Nanobody design against a bacterial NlpC/P60 domain-containing protein

The target was a bacterial NlpC/P60 domain-containing protein: MKRLNNMEASGISREEKIKKLIETAVSLIGRPYEYGAYLNPAADKKIAFDCSSFIQYIFGKVGMELPRSTILQAAAPGKEVSGKTGDEMMPGDVIFFEGNIGHYRHDLFPGRKIFVGHAGLFIGNNRIIHATNNVSVSGVVGQFLNELPAPPYNIVLIKRFF

The starting nanobody, numbered straight along its chain, was: EVQLVESGGGLVQPGGSLRLSCAASGFFLIVYDMSWVRQAPGKGLEWIGRIDMLGITKYNPSLKSLVTISRDNSKNTLYLQMNSLRAEDTATYYCARIDQRYGRYYDIWGQGTTVTVSS

In silico complex, binder last:
């Protein structure tokens, strides 16, 4: 659910919110990955992330509260970006990747075969920032989108929340 | 519109220092790798150095001791600090954006700013 925040009430432009979103995401590169991690104010400067808590945290910094889980983030109100090419994506879009095992969420996506297992922030210039954990890469990292292996990085949905 | 505008050039004495600026508009500077490049009169382009998203720099080995590249993301501005200037550093200095979608090449250039090192 989109809600009015201090930046929107002050007239902060969409461009400025995207700039802050990206700057926040970049500042977190190097933070550790921890499955099931969530925001912990007591953790001071050692905030660990999983893919959806990373998204939740950075959007929270620009005044948008997104749900904790990846599938609920994918279902949250926003523009679905058509197409899969970098030319149609814009900085600030969230890319959702296919999950491994489970059932399609027809309750959230009626008539669609969508099961989401991962998410990341598209920052433009063929780049994604995400919290991930695999044999080669762990933590919040920046990667080139066209270098991500598919599988497991099969894109199933792209959302633009503001 | 996407634009890079260099400034800060001018006449400087040998041994002096100068800081050039490159103001970016129409895109977020932090998202791109950026380079400084120069061209002395009658010569080809010479790469000075590059800065990436994390602020990590790489320099032309022949210029490494003389230059420092930095960035101010809040001002969307790239800088080149040059020290111990010599007459051979007389050149037009450009900042350039590196496109990384399909390879590496410079897709956007500034108009350049001229530095003249002369007594």
């Amino acid at each position: 659910m989109k809600r009015l925040n201090n930046m929107e009430a002050s007239g902060i432009s969409r461009e400025e919110k995207i700039k802050k979103l990206i700057e926040t995401a970049v500042s977190l590169i190097g933070r550790p990955y921890e499955y099931g991690a969530y925001l912990n104010p007591a953790a001071d400067k050692k905030i660990a992330f999983d893919c959806s808590s990373f998204i939740q945290y950075i959007f929270g910094k620009v005044g948008m509260e997104l749900p904790r889980s990846t599938i609920l983030q994918a279902a949250a109100p926003g523009k679905e970006v058509s197409g899969k090419t970098g030319d149609e994506m814009m900085p600030g879009d969230v890319i959702f990747f296919e999950g491994n095992i489970g059932h399609y969420r027809h309750d959230l996506f009626p008539g669609r075969k969508i099961f989401v297992g991962h998410a990341g922030l598209f920052i433009g210039n063929n780049r994604i920032i995400h919290a991930t954990n695999n044999v080669s890469v762990s933590g919040v990292v920046g990667q080139f989108l066209n270098e991500l292996p598919a599988p497991p990085y099969n894109i199933v949905l792209i959302k633009r929340f503001f | 519109e996407v634009q890079l505008v260099e400034s800060g050039g001018g006449l400087v004495q040998p041994g002096g220092s100068l800081r050039l600026s490159c103001a970016a508009s129409g895109f977020f500077l932090i998202v791109y790798d950026m380079s400084w490049v120069r061209q002395a009169p009658g010569k080809g382009l010479e790469w000075i150095g590059r800065i990436d998203m994390l602020g990590i720099t790489k320099y032309n080995p022949s210029l490494k001791s003389l230059v420092t590249i930095s960035r101010d993301n809040s001002k969307n501005t790239l800088y080149l600090q040059m020290n111990s200037l010599r007459a051979e550093d007389t050149a037009t200095y450009y900042c350039a954006r590196i496109d990384q979608r399909y390879g590496r090449y410079y897709d956007i250039w500034g108009q350049g700013t001229t530095v003249t090192v002369s007594s």

Every structure and binding effect here was computed, and none was tested at the bench.

Round 1. We began with the swap F28L in the binder's CDR1, where phenylalanine lay against the target's helical residues E15, I18, K19 and I22. Relative to the parent, meaning the best design so far, this weakened the predicted association. The variant could not be placed reliably on the target, perhaps because leucine covered too little of that helix.

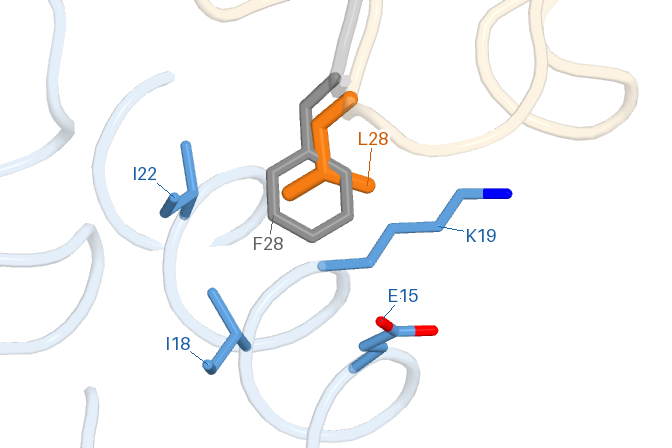
F28L, with the old side chain in gray, the new one in orange, and target E15, I18, K19 and I22 in blue. Each close-up shows one of several predicted models, with close polar atoms joined by dashes; a bond that most other predictions lack is treated as absent in the text.

Round 2. M53L replaced a CDR2 methionine that rested on target V26 and R127. What we got was essentially no shift in predicted binding, so the parent stayed. Leucine only grazed target V26, I29, I123 and R127, and binder R101 lost its salt bridge to target D87. Neither that bridge nor methionine's closer fit seemed essential.

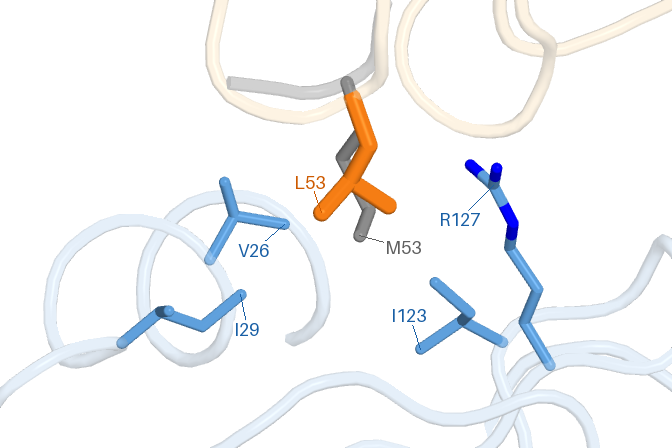
M53L beside target V26, I29, I123 and R127.

Round 3. I56T changed a CDR2 residue that had no consistent contact with the target. In silico, affinity was about level with the parent's, and the swap was not kept. Threonine made no lasting contact either, which probably explained the tolerance. Binder R101 again lost its bridge to target D87.

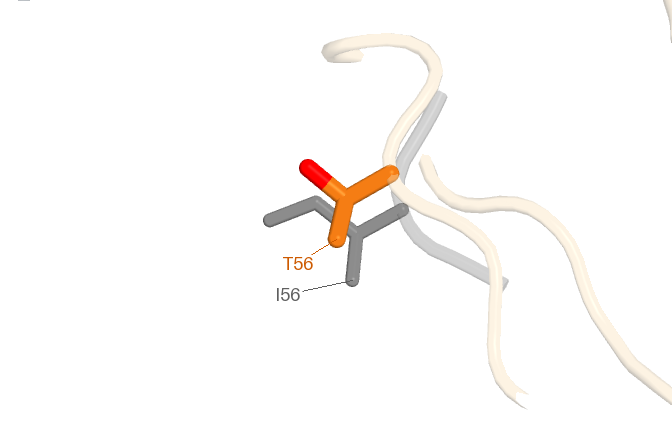
I56T, with no target residue near enough to draw.

Round 4. Next came F28A/V31Q/R101Y. Binder F28 covered the target helix, while V31 touched target I22, I123, G124 and N125, with backbone hydrogen bonds to N125 and R127. In CDR3, R101 bridged to target D87 and leaned on N125 and N126. Together the swaps weakened predicted binding, and no convincing bound arrangement emerged. Losing the aromatic ring was a plausible cause, given round 1, but the effects could not be separated.

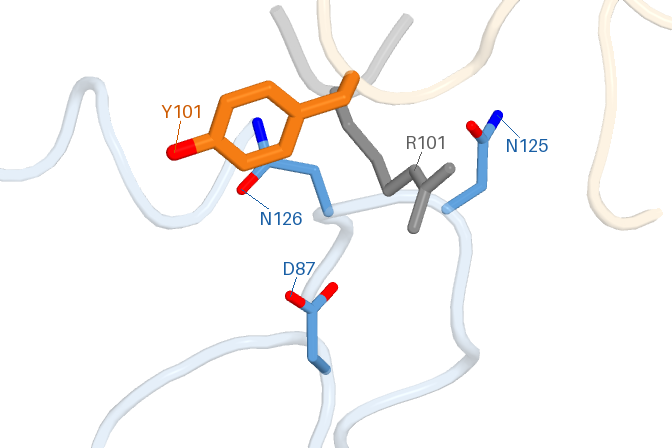
R101Y, laid onto the parent's pose, with target D87, N125 and N126.

Round 5. Q100I replaced a CDR3 glutamine that hydrogen-bonded to target N125 and R127 and lay against F144. The prediction was a poorer binder than the parent, with no dependable placement. Isoleucine's branched, nonpolar side chain probably suited these largely polar surroundings badly.

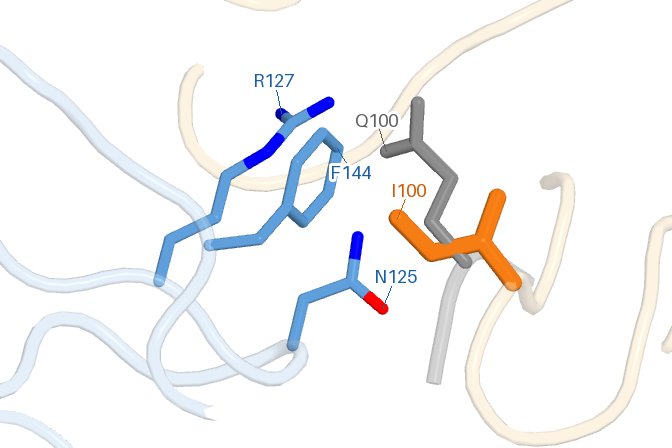
Q100I near target N125, R127 and F144.

Round 6. Y32N/Q100K changed that same glutamine along with a CDR1 tyrosine that rested on target N125. With this pair, the binder was predicted to rank below the parent. Its position on the target was uncertain, so the contacts could not tell us which swap was responsible.

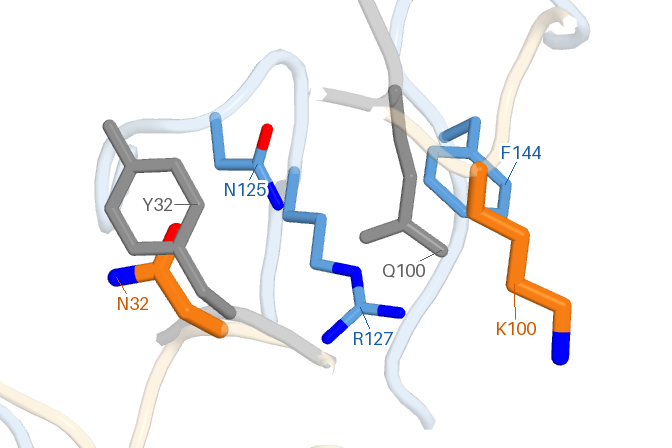
Y32N/Q100K, laid onto the parent's pose, with target N125, R127 and F144.

Round 7. V31I/M53I/L54V reshaped a group of hydrophobic side chains. Binder V31 sat against target I22 and I123 through N125, M53 against target V26 and R127, and L54 against target I29. The swaps greatly strengthened the modelled association, and this variant became the parent. Now I31 touched target I22 and I123, I53 touched target R127, and V54 touched target I29. Binder I30 also reached target E23, while I98 and Q100 gained backbone hydrogen bonds to target N125 and N126, respectively. The bonds from framework N73 and S74 to target K19 disappeared, as did the bridge to target D87. The loops may have settled into a better fit, though no single swap could take the credit.

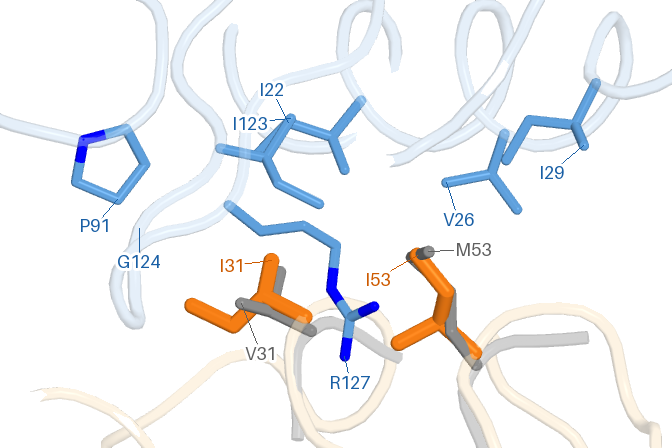
V31I/M53I among target I22, V26, I29, P91, I123, G124 and R127.

Round 8. F28V replaced the phenylalanine, which in this parent touched target E15, I18 and K19. What came back was a steep decline in predicted binding, without a trustworthy pose. As with leucine, a smaller aliphatic side chain seemed unable to stand in for the ring.

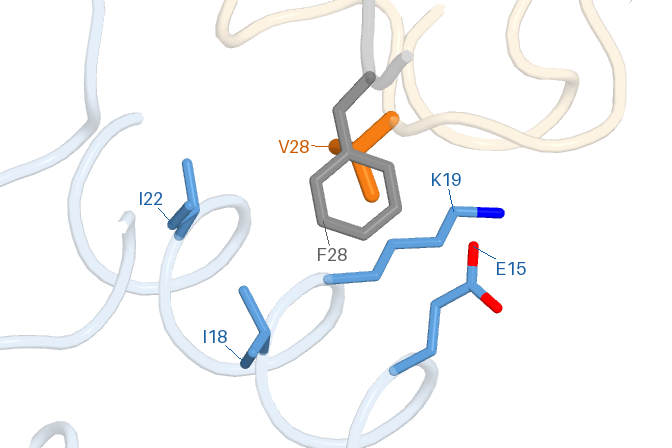
F28V facing target E15, I18, K19 and I22.

Round 9. F28W/Q100N changed the same phenylalanine together with binder Q100, which had backbone hydrogen bonds to target N125 and N126, a hydrogen bond to R127 and contact with F144. In silico, affinity improved over the parent, and both swaps were carried forward. W28 spanned target E15, I18 and K19 and also reached I22. N100 kept the glutamine's contacts except the bond to target R127. Tryptophan's broader ring plausibly covered the helix better, but it was not tested alone.

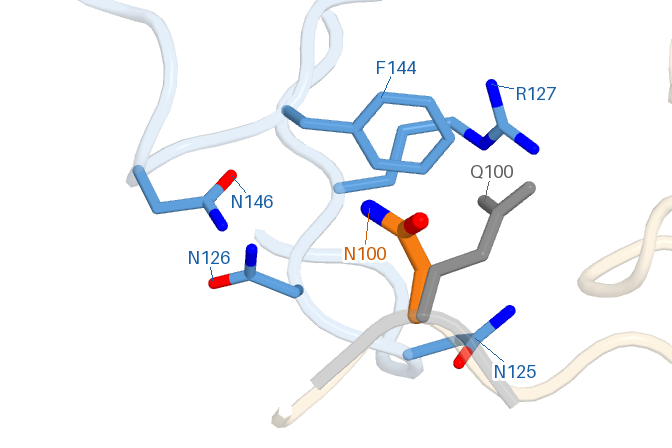
Q100N with target N125, N126, R127, F144 and N146.

Round 10. W28L/I53L/N100E altered the binder's tryptophan on the helix, its isoleucine on target R127, and its asparagine beside target N125, N126 and F144. The combination sharply weakened predicted binding. L28 held on to target K19 alone, and L53 touched target V26 and R127. E100 kept the asparagine's contacts, packed against target N125 and formed a salt bridge with R127. Lost helix coverage may have outweighed anything that bridge offered.

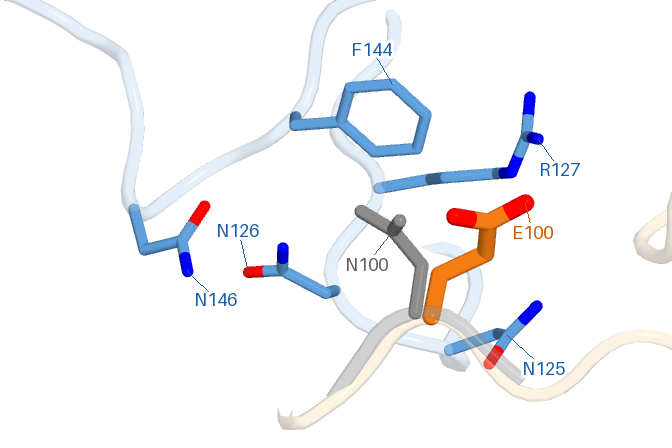
N100E with target N125, N126, R127, F144 and N146.

Round 11. W28F/I53M/N100E revisited those same binder residues, facing the target's helix, R127 and asparagine loop. The prediction was a far poorer binder than the parent, with no well-defined pose. Phenylalanine and methionine had both been accommodated in the starting design, which cast some suspicion on glutamate, but undoing earlier gains could also have contributed.

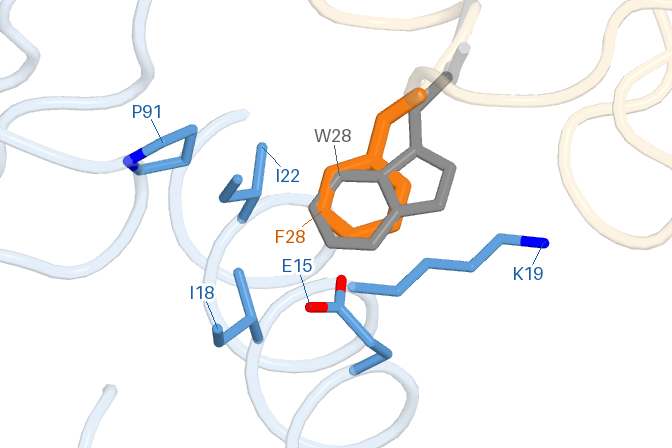
W28F with target E15, I18, K19, I22 and P91.

Round 12. D33L/I98R replaced the CDR1 aspartate that formed a salt bridge with target R127 and the CDR3 isoleucine with a backbone hydrogen bond to target N125. With these swaps, the binder was predicted to fall far below the parent. L33 found no steady partner, and R98 merely brushed target N125. Binder N100 lost its backbone bond to target N126, although I31 and N73 regained theirs to target N125 and K19, respectively. Removing a negative charge and adding a positive one near target R127 was a likely problem.

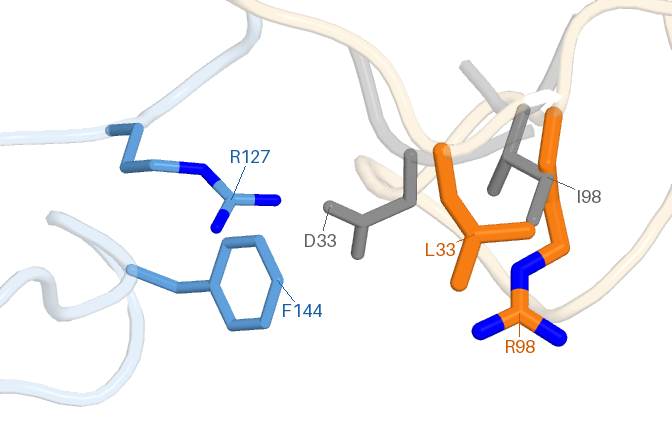
D33L/I98R near target R127 and F144.

Round 13. R101N changed a binder arginine that by now simply rested on target N125. It did not appreciably alter the modelled association, and the parent was retained. Asparagine only skimmed target N125 and N126, suggesting that this position contributed little.

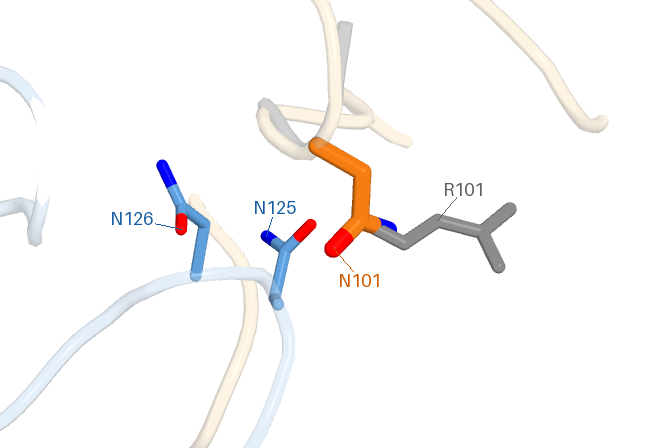
R101N beside target N125 and N126.

Round 14. N100R replaced the binder asparagine that lay on target F144 and made backbone hydrogen bonds to N125 and N126. What we got was an improvement in predicted binding, and a new parent. Arginine preserved those contacts and added a salt bridge to target E147. Because this swap came alone, the gain belonged to it, probably through a positive side chain long enough to reach that glutamate.

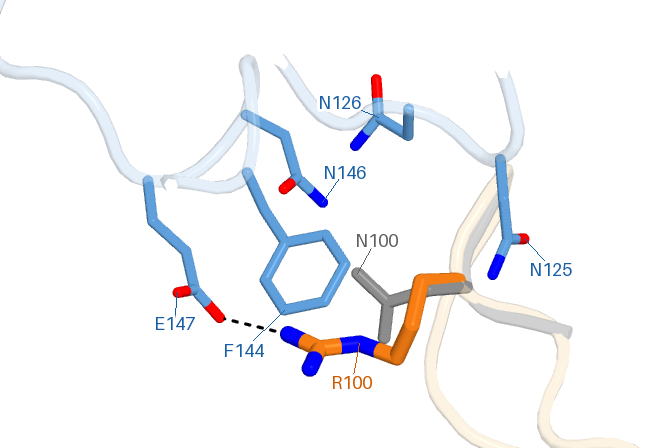
N100R with target N125, N126, F144, N146 and E147.

Round 15. Y32L/D33S changed CDR1 neighbours, the tyrosine on target N125 and the aspartate paired with target R127. In silico, affinity dropped far below the parent's, and the variant had no reliable placement. Loss of the salt bridge would fit round 12, although loss of the tyrosine ring might have mattered too.

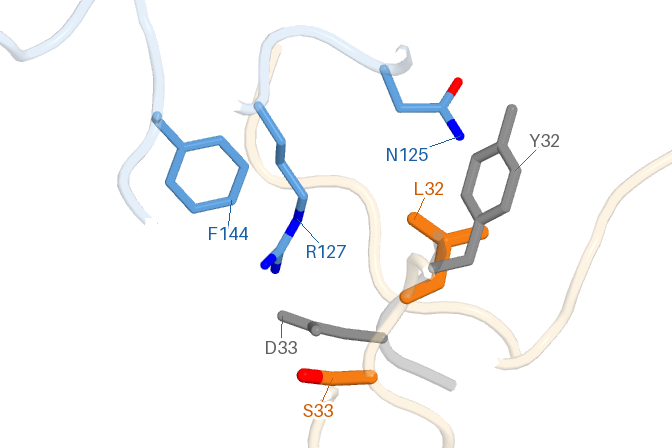
Y32L/D33S near target N125, R127 and F144.

Round 16. Y32R/D99E replaced that tyrosine on target N125 and a CDR3 aspartate that only just reached the same residue. The pair greatly weakened predicted binding and left the pose unresolved. Every variant lacking Y32 had fared worse, hinting that its ring was useful, but each had carried another swap.

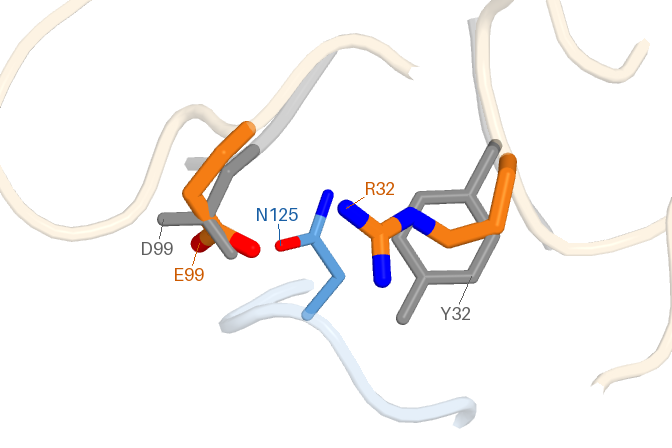
Y32R/D99E around target N125.

Round 17. I30L/V54F changed binder I30, which lay against target E23 and V26, and binder V54, which lay against target I29. With these, the binder was predicted to rank far below the parent. L30 touched target I22 and E23 but no longer V26, while F54 kept target I29 and added G142. The altered shape at 30 or the extra bulk at 54 may have disturbed the fit, though the contacts alone did not explain so large a drop.

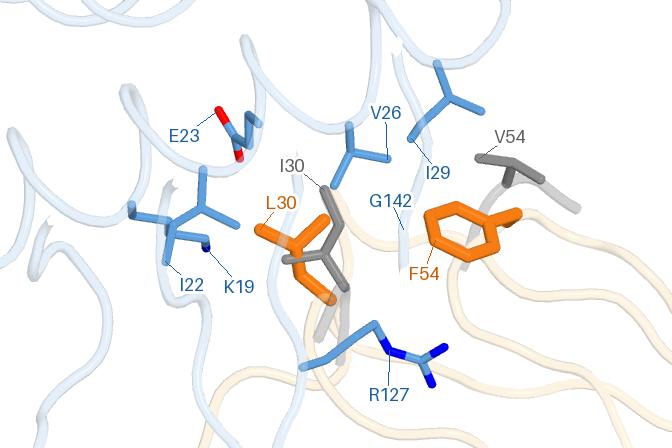
I30L/V54F among target K19, I22, E23, V26, I29, R127 and G142.

The best design overall came from round 14 and carried F28W/V31I/M53I/L54V/Q100R relative to the start. It was predicted to bind far better than the starting nanobody, with a confidently modelled interface.

Its sequence was: EVQLVESGGGLVQPGGSLRLSCAASGFWLIIYDMSWVRQAPGKGLEWIGRIDIVGITKYNPSLKSLVTISRDNSKNTLYLQMNSLRAEDTATYYCARIDRRYGRYYDIWGQGTTVTVSS

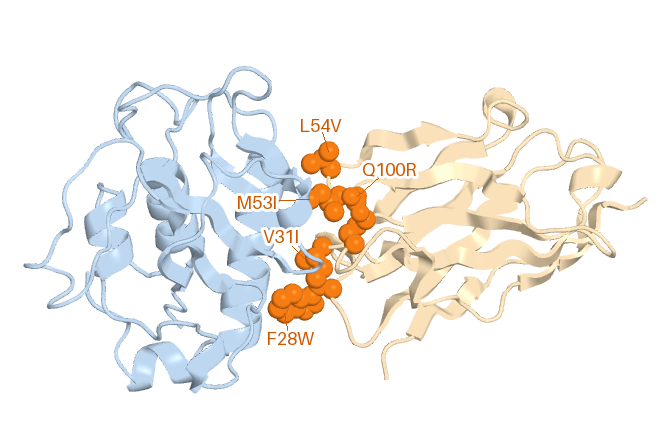
The whole final complex, with the target in pale blue, the binder in pale orange, and side chains that differ from the start as orange spheres.

So what did this target want? The predictions favored a large aromatic residue at binder position 28, tryptophan in the best design, spread across target E15, I18, K19 and I22. Beside it they favored beta-branched hydrophobic residues, binder I30, I31, I53 and V54, covering the target surface formed by I22, E23, V26, I29, I123 and R127. That preference rested on grouped swaps.

On the polar side, the predictions favored keeping binder Y32 against target N125 and an aspartate at 33 opposite target R127, again on evidence from paired swaps. Binder positions 98 and 100 held the target's N125 and N126 loop through backbone hydrogen bonds, and arginine did best at 100, resting on target F144 and reaching E147. Binder positions 56 and 101 each tolerated a small polar replacement, and the bridge to target D87 appeared dispensable.

The predictions argued most directly against smaller aliphatic residues at binder position 28 and isoleucine at 100. More tentatively, they argued against glutamate at 100, giving up Y32 or D33, and combining leucine at 30 with a bulky ring at 54.